Editing a nanobody against an Alistipes MBL fold metallo-hydrolase

A phenylalanine set in a loop, just after a histidine and just before an isoleucine and an arginine, is the landmark of this site on an MBL fold metallo-hydrolase from Alistipes. Helical and strand residues complete the surface. The binder is a nanobody of 125 residues. All structures here come from models, and the effects on binding are computed from those modelled interfaces, not measured.

Target sequence: MKLHVISSSSAGNCYVLESEASALVIECGASPETMFARTGIDARKFVGAVVTHEHGDHAAHIGKYADRAIDVYASRGTLAACHIDKAYRAHALRPMQSVTVGDFVVRAFDVKHDAAEPFGYIIEHEECGKVLFATDTHFIRYNFKSLRLNHILIEANYSQEELDDNIARGAMNPAQAARVRTSHLSIDAACDMVKANETAELSTVVLLHLSNANSLADAFAAQMRKTARFARVFVADKGLIVELNKSEI

Starting nanobody: QVQLQESGGGLVQPGGSLRLSCAASGLTDDVYLMGWFRQAPGKEREFVAMIFLSSGTADYADSVKGRFTISRDNGKNTVYLQMDSLKPEDTAVYYCAANNGLAFVPIDTPEGYSWGQGTQVTVSS

Residues are numbered sequentially along each chain, not by an antibody scheme. At the outset, the nanobody's CDR2 covers that phenylalanine, the target's Phe139, and reaches the helical Asp192. CDR3 follows the target from Arg141 to Leu147, while CDR1 meets Asn143, Lys145 and Ala196. Each round edits the current lead, initially the starting nanobody, and is judged against it.

1. Tyr32His in CDR1 and Asp108Thr in CDR3 are together predicted to stabilize the complex greatly. His32 gives up the tyrosine's hydrogen bond to the target's Asn143, keeps Ala196 and adds Lys195. Thr108 rests against the target's Arg141, where the aspartate formed a salt bridge. Elsewhere, the binder's Leu102 gains a backbone hydrogen bond to Ser146, and its Asp59 loses a salt bridge to Lys112. These exchanges do not readily explain so large a gain, and neither edit can be credited alone. Both enter the current lead.

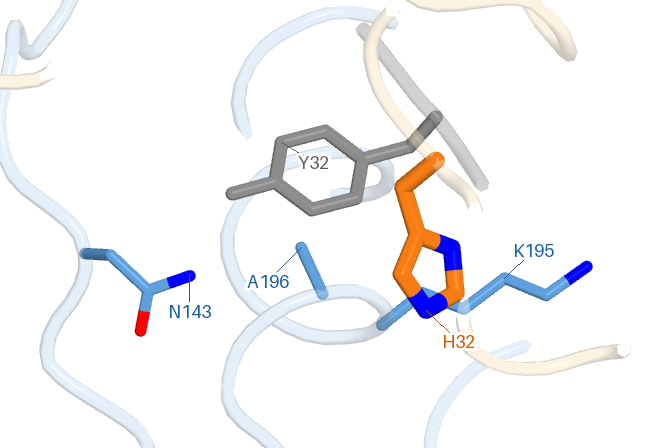
Tyr32His beside the target's Asn143, Lys195 and Ala196, with the old side chain gray, the new one orange and target residues blue. Throughout, dashed lines are the polar contacts of just the one model drawn; only those that persist from model to model count as bonds in the text.

2. Phe104Arg, in CDR3, is predicted to destabilize the complex. The phenylalanine occupies a largely hydrophobic pocket formed by the target's Met96, Arg107, Ile122, Tyr142, Phe144 and Leu147, whereas the arginine touches only Ser146. A positive charge probably suits neither the nonpolar lining nor the arginine already there. Phe104 stays.

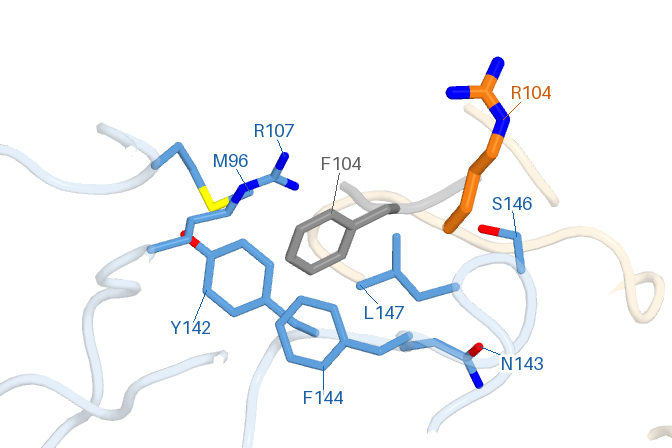
Phe104Arg with the target's Met96, Arg107, Tyr142, Phe144, Ser146 and Leu147.

3. With Pro110Ser, also in CDR3, the predicted stability of the complex is essentially unchanged. Neither residue makes a lasting contact with the target, and the loop apparently tolerates losing the rigid proline ring. The current lead is retained.

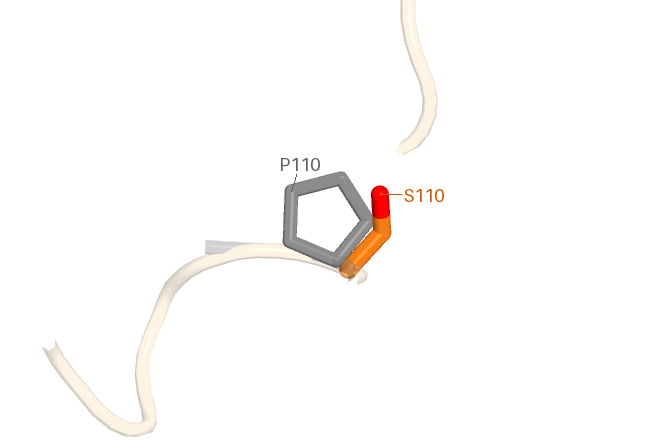
Pro110Ser, with no target residue close enough to be drawn.

4. The CDR2 edit Phe52Asn is predicted to destabilize the complex severely. Phe52 lies against the target's Phe139 and Asp192, but asparagine keeps only Asp192, and the binder's Leu102 loses its bond to Ser146. A small polar amide is probably a poor substitute for a ring that covers another ring. The edit is discarded.

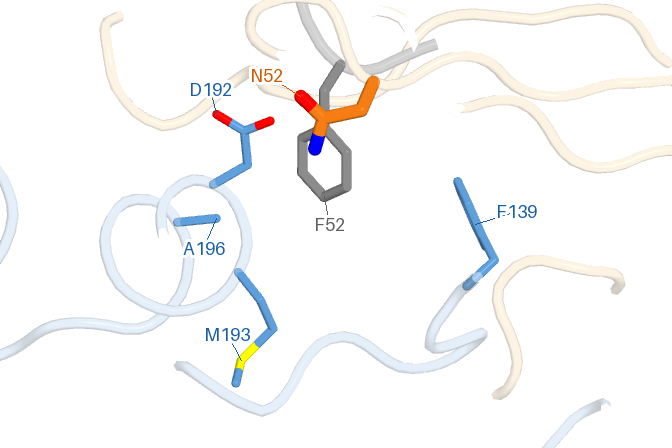
Phe52Asn with the target's Phe139, Asp192, Met193 and Ala196.

5. Shortening the CDR1 side chain by His32Ala is predicted to destabilize the complex. Histidine leans on the target's helical Lys195 and Ala196, while alanine only grazes Ala196. The position seems to need enough bulk to reach the helix, although this does not establish that histidine surpasses the original tyrosine. His32 remains.

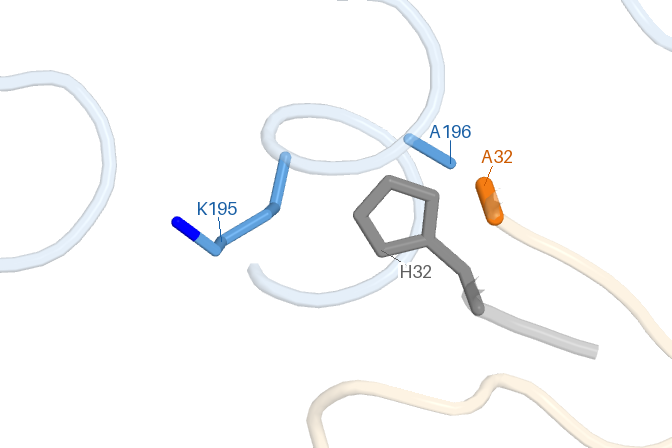
His32Ala next to the target's Lys195 and Ala196.

6. For Phe104Val, the prediction is a destabilized complex. Valine still meets the target's Phe144 and Leu147 but no longer reaches Met96, Arg107, Ile122 or Tyr142. Hydrophobic character alone thus appears insufficient when much of the pocket is left unfilled, and the current lead keeps its phenylalanine.

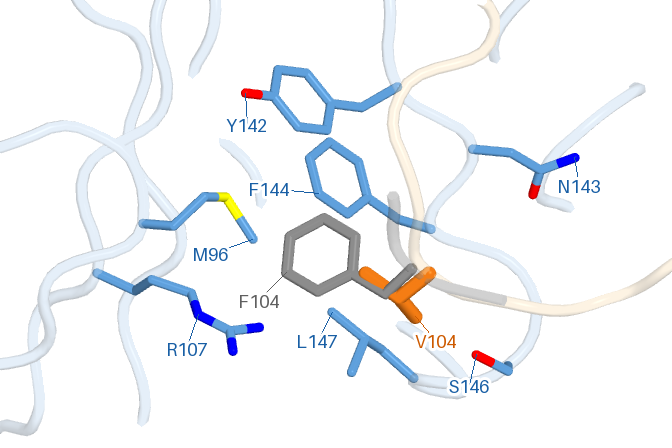
Phe104Val among the target's Met96, Arg107, Tyr142, Phe144 and Leu147.

7. Phe52Leu is predicted to destabilize the complex, though less than asparagine at this position. Leucine preserves contact with the target's Phe139 and Asp192. Elsewhere, the bond from the binder's Leu102 to Ser146 disappears, and framework Lys65 approaches the like-charged Lys112 of the target. The series suggests that a nonpolar side chain helps at position 52 and a flat aromatic face helps more. Phe52 is kept.

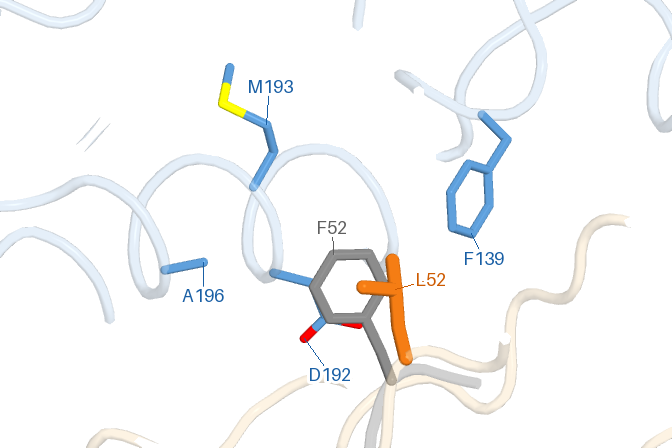
Phe52Leu with the target's Phe139, Asp192, Met193 and Ala196.

8. Combining Asp59Ala in CDR2 with Leu102Thr in CDR3 is predicted to destabilize the complex sharply. In the current lead, Asp59 hydrogen-bonds to the target's His138, touches Phe139 and forms a salt bridge with Arg141, while Leu102 lies against Lys145 and bonds through its backbone to Ser146. The variant yields no reliable pose, so its contacts are unknown. Losing the carboxylate is a plausible cause, but the edits cannot be separated. Neither is adopted.

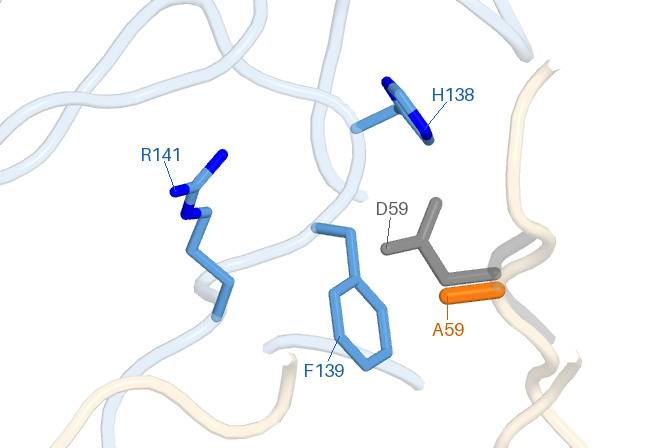
Asp59Ala with the target's His138, Phe139 and Arg141.

9. Thr57Ala, in CDR2, is predicted to destabilize the complex. Threonine fits against the target's Phe139 and Ala189, which alanine only brushes. Nearby, the hydrogen bond from the binder's Ser54 to Asp192 gives way to one from the Ser55 backbone. The branched threonine probably fills a small gap between the target's loop and helix, and it stays.

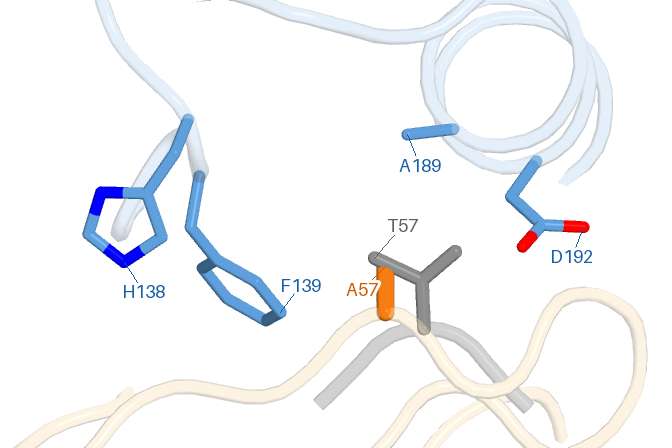
Thr57Ala with the target's His138, Phe139, Ala189 and Asp192.

10. The CDR3 edit Ile107Asp is predicted to destabilize the complex heavily. Isoleucine contacts the target's Phe139, Arg141 and Tyr142 and pairs backbone to backbone with Arg141. Aspartate merely touches Arg141, forming no salt bridge. The binder also loses backbone bonds from Tyr60 to Arg141 and from Leu102 to Ser146. Despite the nearby positive charge, this position seems to call for nonpolar packing, and the edit is dropped.

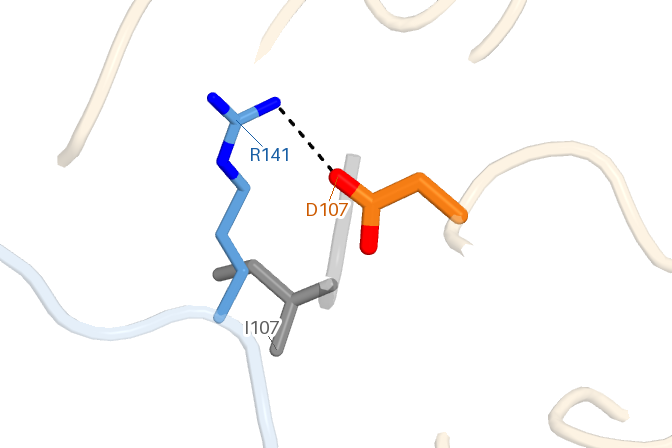
Ile107Asp beside the target's Arg141, with the old binder laid onto the new pose.

11. Made together in CDR2, Phe52His and Ser55Arg are predicted to destabilize the complex greatly. Beforehand, Phe52 covers the target's Phe139 and Asp192, and Ser55 hydrogen-bonds to Asp192. Afterwards, the model cannot place the binder with any certainty. A more polar ring at 52 or crowding by the long arginine could be responsible, but neither is isolated here. The current lead stands.

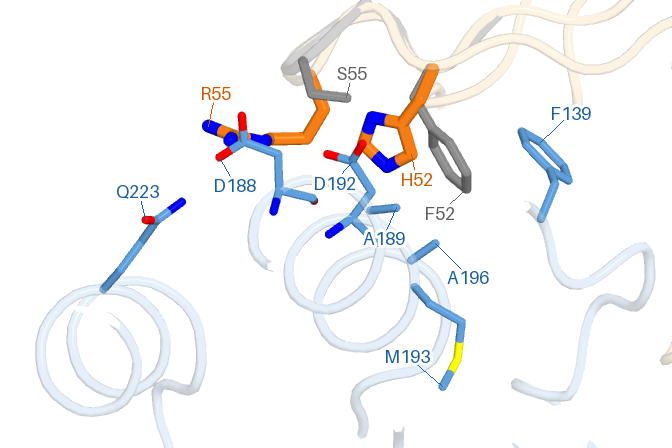
Phe52His and Ser55Arg near the target's Phe139, Asp188, Ala189 and Asp192, with the variant laid onto the earlier design's pose.

12. Leu102Ser, in CDR3, is predicted to stabilize the complex. Serine gives up leucine's contact with the target's Lys145 but keeps a backbone hydrogen bond to Ser146 and adds one between their main chains. The binder's Gly101 and Phe104 also gain backbone bonds, to Asn143 and Ser146 respectively, although Ser54 loses its bond to Asp192. The small side chain may let the loop settle closer to the target. Ser102 joins the current lead.

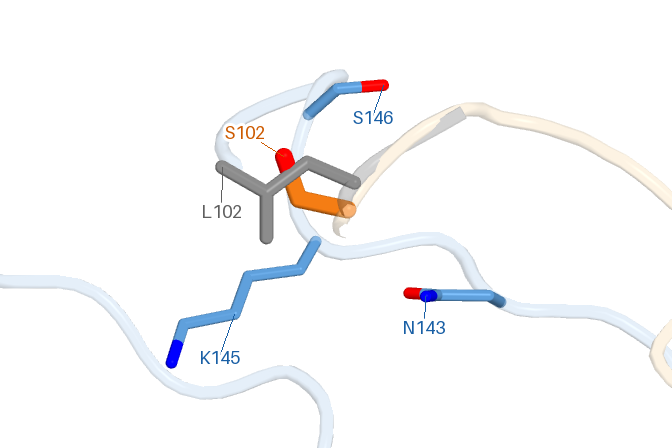
Leu102Ser with the target's Asn143, Lys145 and Ser146.

13. Adding a hydroxyl through Phe104Tyr is predicted to destabilize the complex severely. The ring still meets the target's Met96, Arg107, Phe144 and Leu147 but loses Ile122 and Tyr142, and the backbone bonds from binder residues 101, 102 and 104 vanish. The pocket probably lacks room for the polar tip, so that the ring shifts and takes the loop with it. Phe104 is retained.

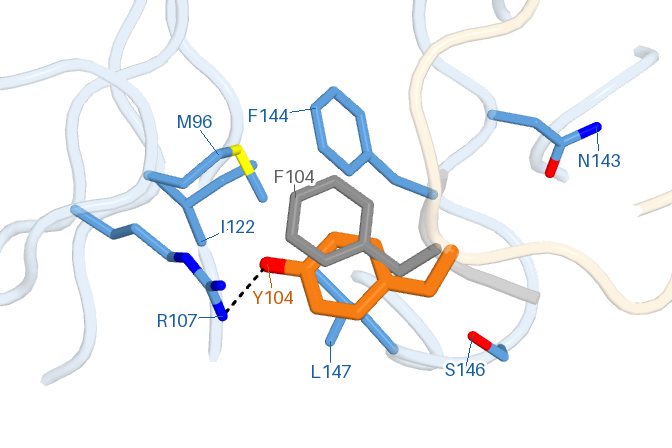
Phe104Tyr among the target's Met96, Arg107, Ile122, Phe144, Ser146 and Leu147.

14. With Ile107Leu, the prediction is a stabilized complex. Leucine keeps the backbone pairing with the target's Arg141 and the packing against Arg141 and Tyr142, while trading Phe139 for Asn143. The binder's Met50 now contacts Phe139 and Arg141. Moving the side-chain branch outward may allow a closer fit with no loss of hydrophobic character. Leu107 is carried into the current lead.

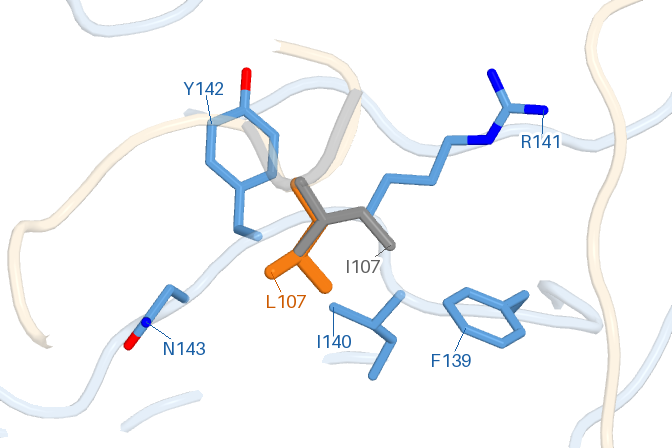
Ile107Leu along the target's Phe139, Arg141, Tyr142 and Asn143.

15. Asp30Arg in CDR1, paired with Leu107Tyr in CDR3, is predicted to destabilize the complex. Asp30 only skims the target's Lys145, and arginine finds no stable partner. Tyr107 reproduces leucine's contacts with Arg141, Tyr142 and Asn143, backbone pairing included. Charge reversal near a lysine or excess bulk at 107 could matter, but the contacts single out neither. Both edits are set aside.

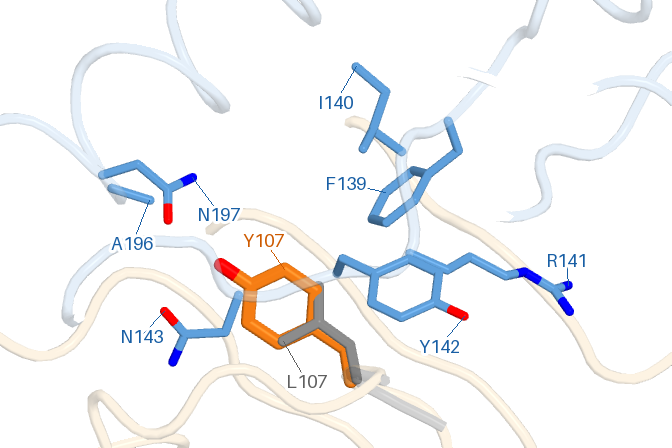
Leu107Tyr along the target's Phe139, Arg141, Tyr142 and Asn143.

16. The CDR1 edit Val31Asn is predicted to destabilize the complex. Neither residue has a persistent target contact. The binder's Asp30 gains a salt bridge with Lys145, but Gly101 and Ser102 lose their backbone bonds to Asn143 and Ser146. The effect appears indirect, perhaps because valine helps support the shape of CDR3. Val31 stays.

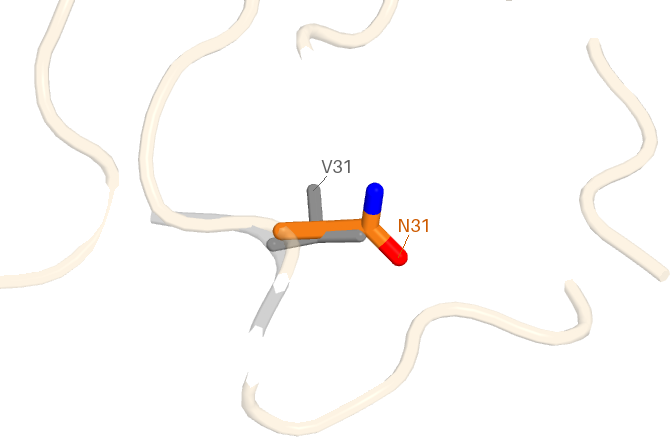
Val31Asn, with no target residue near enough to be drawn.

17. Leu107Asn is predicted to destabilize the complex greatly. Asparagine keeps the backbone pairing with the target's Arg141 and still touches Arg141 and Tyr142, but loses Asn143. The binder's Met50 parts from Arg141, and the main-chain links from Gly101 to Asn143 and between Ser102 and Ser146 break. As with aspartate, a polar group seems unable to replace nonpolar packing here, so Leu107 remains.

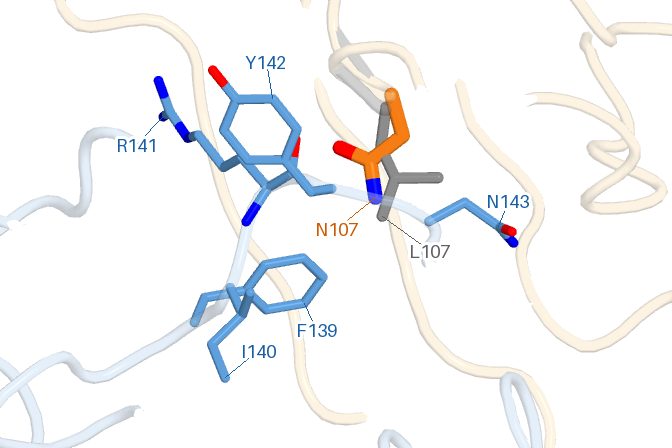
Leu107Asn along the target's Phe139, Arg141, Tyr142 and Asn143.

The best design overall is the lead from round 14, carrying Tyr32His, Leu102Ser, Ile107Leu and Asp108Thr. It is predicted to form a far more stable complex than the starting nanobody, and its interface is modelled with confidence.

Final nanobody: QVQLQESGGGLVQPGGSLRLSCAASGLTDDVHLMGWFRQAPGKEREFVAMIFLSSGTADYADSVKGRFTISRDNGKNTVYLQMDSLKPEDTAVYYCAANNGSAFVPLTTPEGYSWGQGTQVTVSS

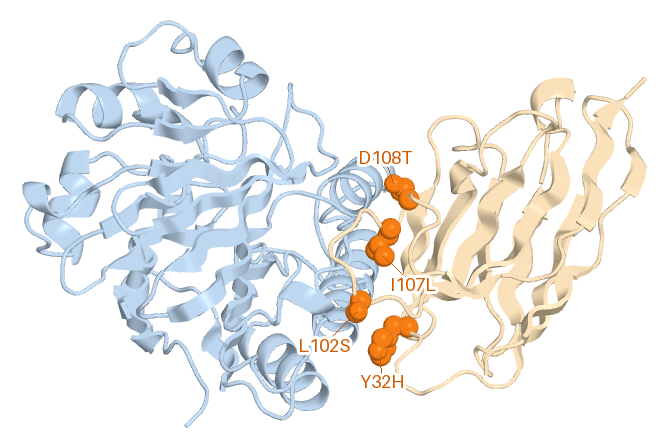
The whole final complex, with the target pale blue, the binder pale orange and the side chains that differ from the start as orange spheres.

For this target, the predictions favor well-fitted nonpolar side chains supported by backbone hydrogen bonds. The binder's position 104 does best with phenylalanine in the pocket lined by the target's Met96, Ile122, Phe144 and Leu147. The target's Phe139 is best covered by phenylalanine at 52 with threonine at 57. Position 107 favors an aliphatic residue, leucine over isoleucine, against the target's Arg141 to Asn143 stretch. A small serine at 102 accompanies close backbone bonding to Ser146, and position 32 needs enough bulk, as histidine has, to reach Lys195 and Ala196. The binder's Asp59 pairs with Arg141 and seems worth keeping, though it is never tested alone.

The predictions argue against charge, a hydroxyl or a short side chain at 104, against asparagine or leucine at 52, against aspartate or asparagine at 107, and against trimming 32 or 57 to alanine. Positions without direct contacts also call for care, since 110 tolerates serine but 31 favors valine over asparagine.